Client: A phenylalanine juts from the middle of a greasy helix on my target, a DWNN domain-containing protein. I have a 79-residue minibinder for that site.

The target sequence is: MSCVHYKFSSKLEYNTVTFDGLHITLSELKRQIMGRERLKATDCDLQITNAQTREEYTDDEAHIPKHSSVIVRRTPIGGVKPAGRTFIVFFLMDLKMLHFSTVEVLFVV

The starting binder is: SNYSDEEVRAALRESLSIMEDYANEFPDEKILRDIYNEAKRLVNKYVPDDDVPIDEKKLDIIADAFDEFRYVLKRRLAQ

Predicted structure:
């Protein structure tokens, strides 16, 4: 039984995807990771990076060899996540707006 | 030409405070608490002091944890 080890960049622990054969396609790997992590493909995409070479897999038909280790990031659909510094500031604004919008929605008839 | 380290430190602290409030508001959603605790651990580890320059790669790690919190929170609020 073949496997690929994956870890979300924010976490310490690796998990495992298992499959038959010598490799798994990028698209099938993403599908299995999303299923295991309960992510909806309508909400996000995944950025998959080889843990040793640091190269990103971008072709959905690319073959990822068995026993590879990859780093996973959740990304917005069709977009590029901002650099961490910019992301943190906009994250705060978004959190404040989310809290305000939740209260506002409850009071809008 | 972006935000200063001081602005980022302030945003990190305030973000953690709001995330803690949400984790307290939804105690039945244990995963919110777990992600908050990990995000707080990462901030303490990688942005420990006011006079230590912030490492951009470490901010990317923190940002990913923060984004995971937001994803779960939005999913919960949509229920």
């Amino acid at each position: 039984m073949s496997c690929v080890h994956y870890k979300f960049s924010s976490k310490l622990e690796y998990n495992t995807v298992t499959f038959d054969g010598l490799h798994i396609t990028l698209s099938e790997l993403k599908r299995q990771i999303m299923g295991r992590e309960r992510l909806k493909a309508t909400d996000c995409d995944l950025q998959i990076t080889n843990a040793q070479t640091r190269e990103e897999y971008t072709d959905d038909e690319a073959h990822i060899p068995k026993h590879s280790s990859v780093i996973v990031r959740r990304t917005p659909i069709g977009g590029v996540k901002p650099a961490g510094r910019t992301f943190i500031v906009f994250f705060l604004m978004d959190l404040k707006m989310l809290h305000f919008s939740t209260v506002e929605v409850l009071f809008v008839v | 030409s972006n935000y200063s380290d001081e602005e980022v430190r302030a945003a990190l602290r305030e973000s953690l405070s709001i995330m803690e409030d949400y984790a307290n508001e939804f105690p039945d959603e244990k995963i919110l608490r777990d992600i908050y605790n990990e995000a707080k651990r990462l901030v303490n580890k990688y942005v420990p002091d006011d006079d230590v320059p912030i490492d951009e790669k470490k901010l990317d790690i923190i940002a990913d944890a923060f984004d995971e919190f937001r994803y779960v929170l939005k999913r919960r609020l949509a229920q």

Consultant: That residue is Phe91. The binder's first and third helices lie along its helix, and the third also reaches a charged patch formed by target Asp43, Arg73, Arg74 and Lys81. All structures and binding outcomes here are predicted, not measured. Each step is compared with the baseline, the best design so far.

Client: Is the binder improved by changing leucine 59 to isoleucine?

Consultant: It appears not; predicted binding is about the same. On the third helix, Leu59 rests against target Gly84 and Arg85. Isoleucine keeps only the Gly84 contact, so the other seems dispensable. Leucine stays.

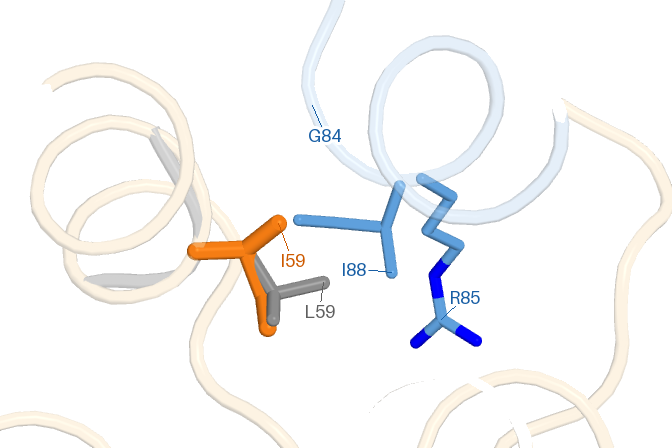
Leucine 59 to isoleucine near target Gly84, Arg85 and Ile88, with the old binder laid onto the new pose (old side chain gray, new orange, target blue). In every panel, a dashed line is a polar contact in that particular model; the text counts only contacts that most of the models share.

Client: Is binding gained or reduced with leucine 77 to tyrosine?

Consultant: Neither, by the prediction. Near the third helix's end, tyrosine keeps leucine's contact with target Leu98 and adds a hydrogen bond to Thr102. Losses elsewhere, including binder Lys74's salt bridge to target Asp94, may offset that. The baseline stands.

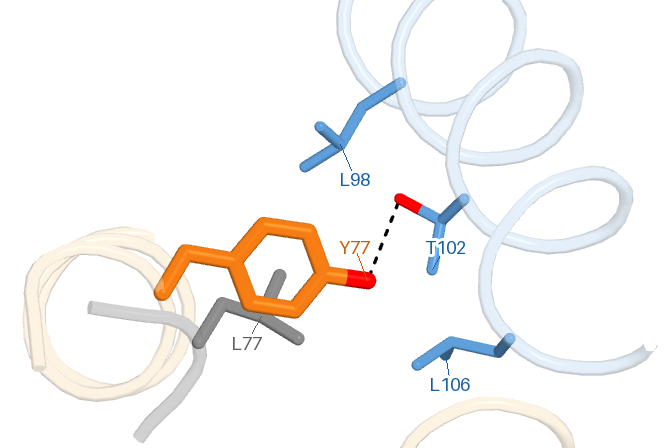
Leucine 77 to tyrosine, with target Leu98, Thr102 and Leu106.

Client: Does glutamate 14 to tyrosine leave binding intact?

Consultant: Yes, modelled binding is essentially untouched. Either side chain lies against target Leu92 and Lys96 from the first helix, but only glutamate forms a salt bridge with the lysine. The ring's broad surface may compensate for the missing charge. Glutamate remains.

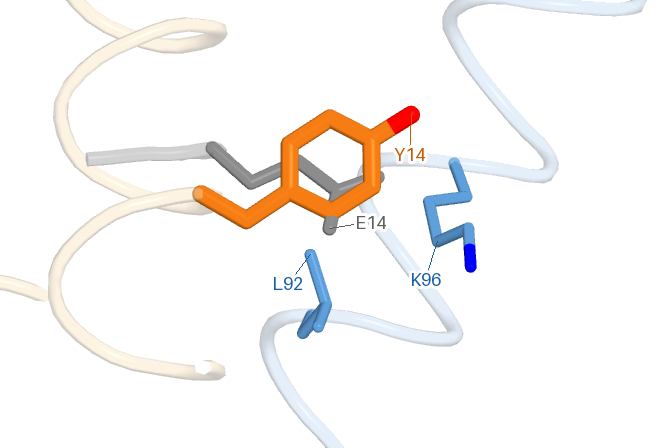
Glutamate 14 to tyrosine beside target Leu92 and Lys96.

Client: What consequence do alanine 11 to valine, serine 15 to alanine and tyrosine 71 to phenylalanine have together?

Consultant: Predicted binding becomes weaker. Val11 extends alanine's contact with target Val89 to Ile88 and Leu92, and Ala15 meets target Phe91 as serine does. Phe71, lacking the hydroxyl, loses hydrogen bonds to target Asp43 and the Lys40 backbone. That is a plausible cause, though this step cannot separate the three mutations. None is kept.

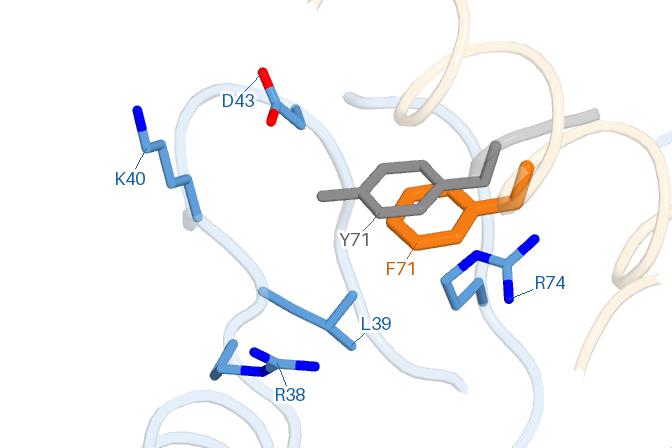
Tyrosine 71 to phenylalanine among target Leu39, Lys40, Asp43 and Arg74.

Client: Does alanine 65 to lysine improve the binder?

Consultant: Apparently not; computed binding hardly changes. Ala65, on the third helix, only grazes target Ser10, whereas lysine hydrogen-bonds to its backbone. Meanwhile binder Asp64 loses its bond to target Ser9, and binder Asp67 its links to target Arg74. It looks like an even trade, and alanine stays.

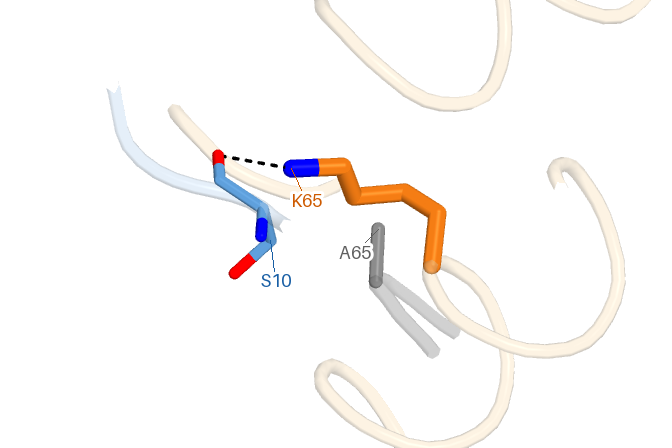
Alanine 65 to lysine next to target Ser10.

Client: Is binding gained or reduced with glutamate 14 to glutamine, glutamate 38 to leucine and alanine 63 to proline?

Consultant: Reduced, the prediction says, so all are dropped. In the baseline, Glu14 pairs with target Lys96, Glu38 skims target Ser10, and Ala63 sits against target Phe87. The variant cannot be placed reliably, so its contacts are unknown. Proline may disrupt the third helix, but that is an inference from general chemistry.

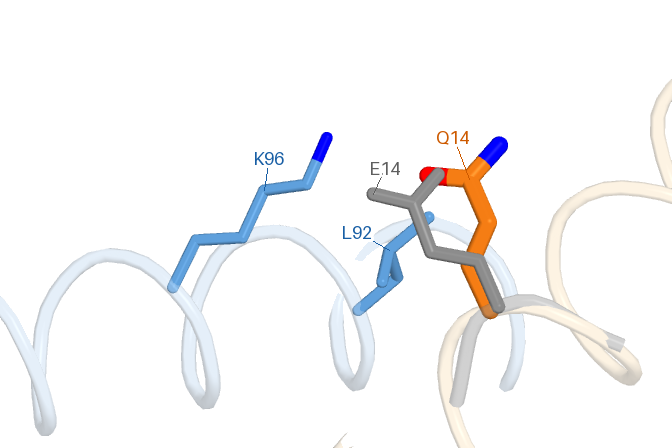
Glutamate 14 to glutamine near target Leu92 and Lys96, with the variant laid onto the earlier pose.

Client: Does binding survive leucine 12 to phenylalanine, alanine 65 to leucine and arginine 70 to leucine intact?

Consultant: No, the set is predicted to impair it. Binder Phe12 adds target Phe87 to its Ile88 contact, and Leu65 settles against target Ser10. Leu70 keeps target Phe91 but gives up arginine's Phe87 contact and Asp94 salt bridge, while binder Asp60 loses its bond to target Gly84. No single mutation can be blamed, and the baseline holds.

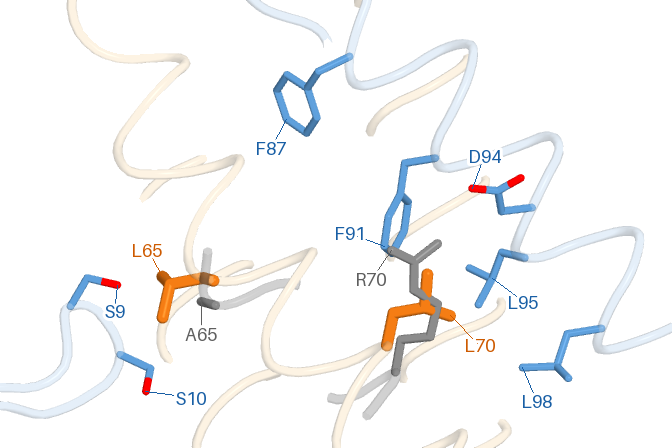
Arginine 70 to leucine and alanine 65 to leucine, with target Ser10, Phe87, Phe91 and Asp94.

Client: What happens with tyrosine 22 to phenylalanine, valine 47 to glycine and arginine 70 to methionine?

Consultant: Predicted binding becomes stronger. Phe22 gives up a hydrogen bond to the backbone of target His99, but still touches that residue and adds Leu95, Leu98 and Thr102. Met70 trades the salt bridge and Phe87 contact for a position along target Phe91, Asp94, Leu95 and Leu98. Loop position 47 has no lasting target contact either way. Better nonpolar coverage of the two leucines is a likely reason, though the credit belongs to the set. All three enter the baseline.

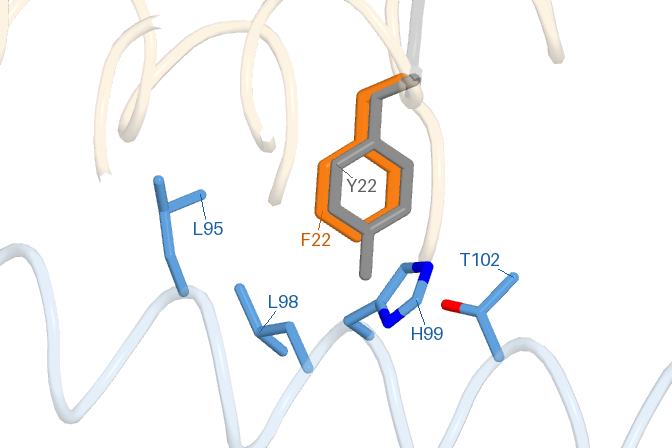
Tyrosine 22 to phenylalanine, with target Leu95, Leu98, His99 and Thr102.

Client: Is this binder improved by tyrosine 71 to phenylalanine alone?

Consultant: It appears not; modelled binding worsens. The ring still touches target Arg74, but loses its packing against Leu39 and Asp43 and its hydrogen bonds to Asp43 and the Lys40 backbone. With only the hydroxyl removed, that group seems to anchor the ring in this polar patch. Tyrosine stays.

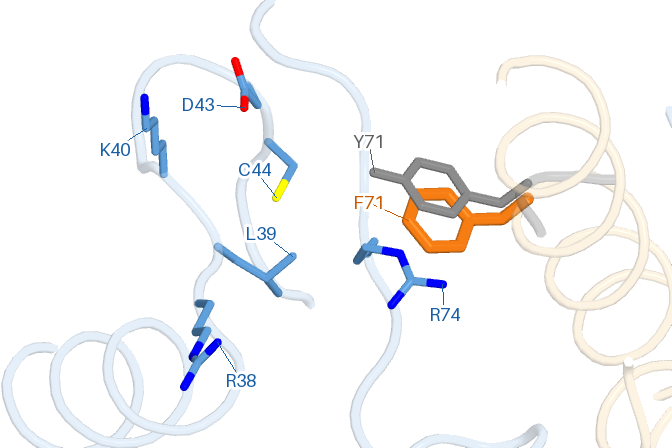
Tyrosine 71 to phenylalanine, surrounded by target Leu39, Lys40, Asp43, Cys44 and Arg74.

Client: Is binding gained or reduced with arginine 41 to glutamate?

Consultant: Gained, as computed. Arg41, on the second helix, touches the target's Leu12, while glutamate makes no consistent target contact. However, nearby binder Glu38 gains a salt bridge to target Lys11. Swapping positive charge for negative probably suits the approach to that lysine. Glu41 is carried forward.

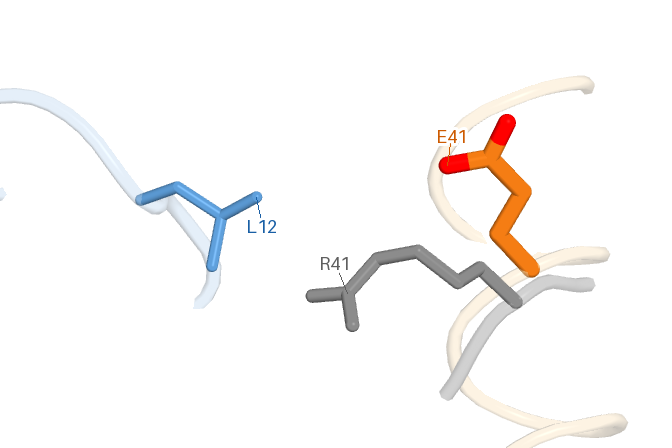
Arginine 41 to glutamate, with the target's Leu12.

Client: Does alanine 65 to asparagine leave binding intact?

Consultant: No, it is expected to impair binding. Like alanine, asparagine scarcely reaches target Ser10. Elsewhere, binder Tyr71 and Arg75 lose hydrogen bonds to the backbones of target Lys40 and Arg38 respectively, though Arg75 also escapes that arginine's like charge. Contacts at position 65 itself don't explain the result. Alanine remains.

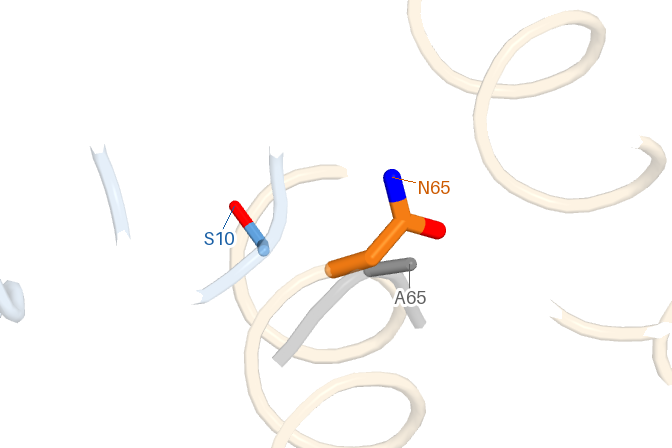
Alanine 65 to asparagine beside target Ser10.

Client: What consequence follows from asparagine 37 to aspartate, asparagine 44 to aspartate and methionine 70 to arginine?

Consultant: Binding is predicted to weaken. Positions 37 and 44, on the second helix, have no stable hold on the target before or after. Arg70 recovers target Phe87 and the Asp94 salt bridge but leaves Leu95 and Leu98. That fits a preference for methionine's long nonpolar reach, although the aspartates could contribute. The baseline is unchanged.

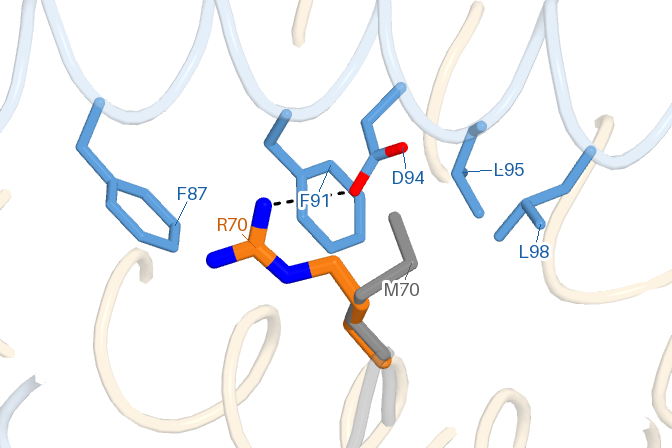
Methionine 70 to arginine, with target Phe87, Phe91, Asp94, Leu95 and Leu98.

Client: Is the binder improved by leucine 32 to phenylalanine?

Consultant: It appears so; predicted binding strengthens. Neither residue at this second-helix position engages the target steadily. Elsewhere, binder Ile61 meets target Ser10, binder Lys74 pairs with target Asp94, and binder Arg75 sits near target Lys40 instead of Arg38. The larger ring may adjust the binder's own packing, but the contacts give no direct explanation. Phe32 joins the baseline.

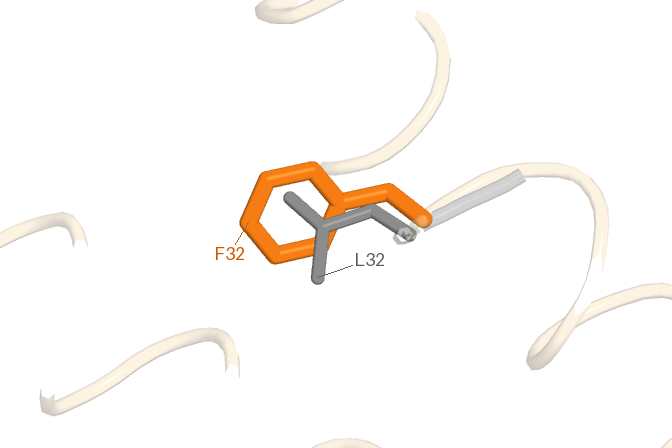
Leucine 32 to phenylalanine, with no target residue near enough to draw.

Client: Is binding gained or reduced with tyrosine 3 to isoleucine, serine 15 to leucine and alanine 63 to asparagine?

Consultant: Greatly reduced, in the prediction. In the opening loop, Ile3 keeps target Arg85 and Val89 but loses Thr86. Leu15 reaches beyond target Phe91 to Leu92 and Leu95, while binder Met19 loses Phe91. Asn63 keeps target Phe87 and exchanges Ile88 for a hydrogen bond to the Gly84 backbone. Larger residues at 15 and 63 may crowd a close fit, but neither is tested alone. The set is dropped.

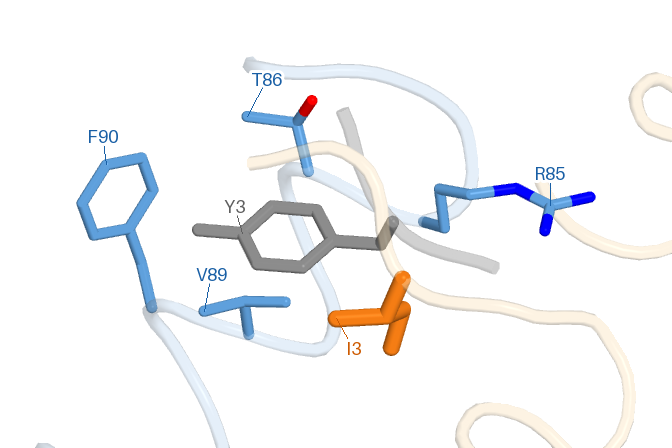
Tyrosine 3 to isoleucine, with target Arg85, Thr86, Val89 and Phe90.

Client: Do glutamate 25 to leucine, alanine 63 to glutamate and phenylalanine 66 to leucine leave binding intact?

Consultant: No, modelled binding suffers badly. Position 25 only brushes the target around Thr102 either way, and Leu66 adds target Phe87 to its Phe91 contact. Glu63 gains a salt bridge to target Arg73 but loses Ile88, and binder Leu59 and Asp60 let go of target Gly84. Crowding at 63 is again plausible but unproven. None is kept.

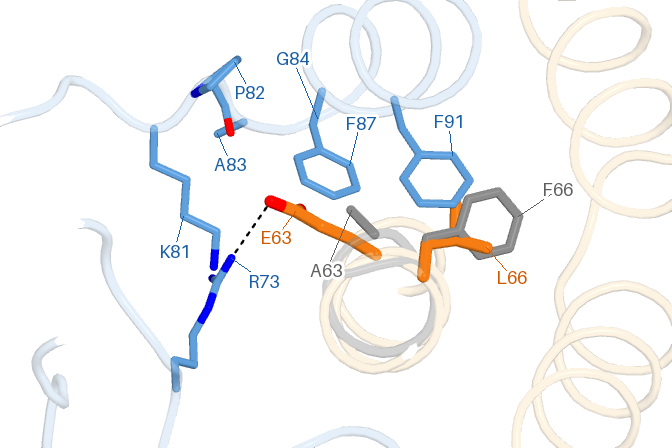
Alanine 63 to glutamate and phenylalanine 66 to leucine, with target Arg73, Gly84, Phe87 and Phe91.

Client: What does methionine 19 to phenylalanine do to binding?

Consultant: Predicted binding becomes far weaker. Met19, on the first helix, lies against target Phe91. Phenylalanine meets target Leu92 and Leu95 instead, and the binder shifts, pulling its Leu12 off target Ile88 and costing its Glu14 the packing against target Leu92 and Lys96. A rigid ring apparently cannot fit where the flexible chain does. Methionine stays.

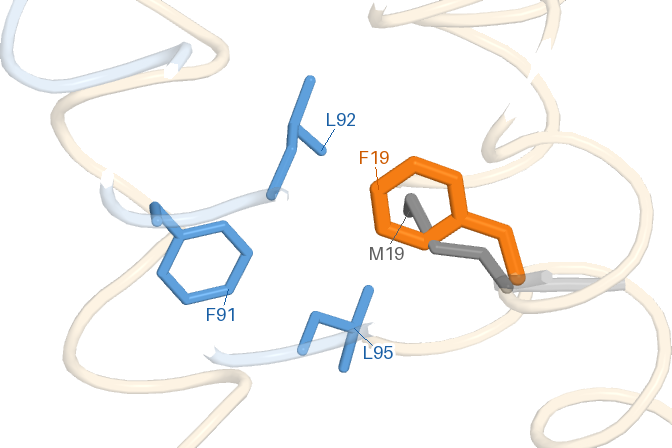
Methionine 19 to phenylalanine near target Phe91, Leu92 and Leu95, with the old binder laid onto the new pose.

Client: Which design ranks highest overall?

Consultant: The one combining tyrosine 22 to phenylalanine, leucine 32 to phenylalanine, arginine 41 to glutamate, valine 47 to glycine and arginine 70 to methionine. It is predicted to bind far better than the start, with a confidently modelled interface.

Its sequence is: SNYSDEEVRAALRESLSIMEDFANEFPDEKIFRDIYNEAKELVNKYGPDDDVPIDEKKLDIIADAFDEFMYVLKRRLAQ

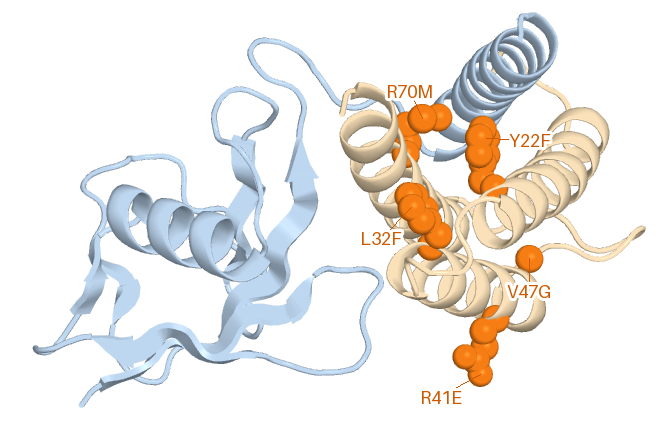
The whole final complex, target pale blue and binder pale orange, with side chains that differ from the start as orange spheres.

Client: So what does this target want from a binder?

Consultant: Along its helix, the predictions favor closely fitted nonpolar side chains. Flexible Met19 and aromatic Phe66 meet target Phe91, while Phe22 and Met70 cover target Leu95 and Leu98. Small residues seem preferred at binder positions 15 and 63. Of these, only position 19 is tested alone.

On the polar side, they favor binder Tyr71 with its hydroxyl, and acidic residues facing the target's positive charges. Binder Asp64 and Asp67 pair with the target's Arg73, Arg74 and Lys81 cluster, and binder Glu38 with target Lys11. The binder's Glu41 and Phe32 appear to help indirectly.

They disfavor phenylalanine at binder position 19 or 71, asparagine at 65, and probably proline or bulkier polar residues at 63. An added hydrogen bond or salt bridge brings no dependable gain in predicted binding when existing contacts are lost along the way.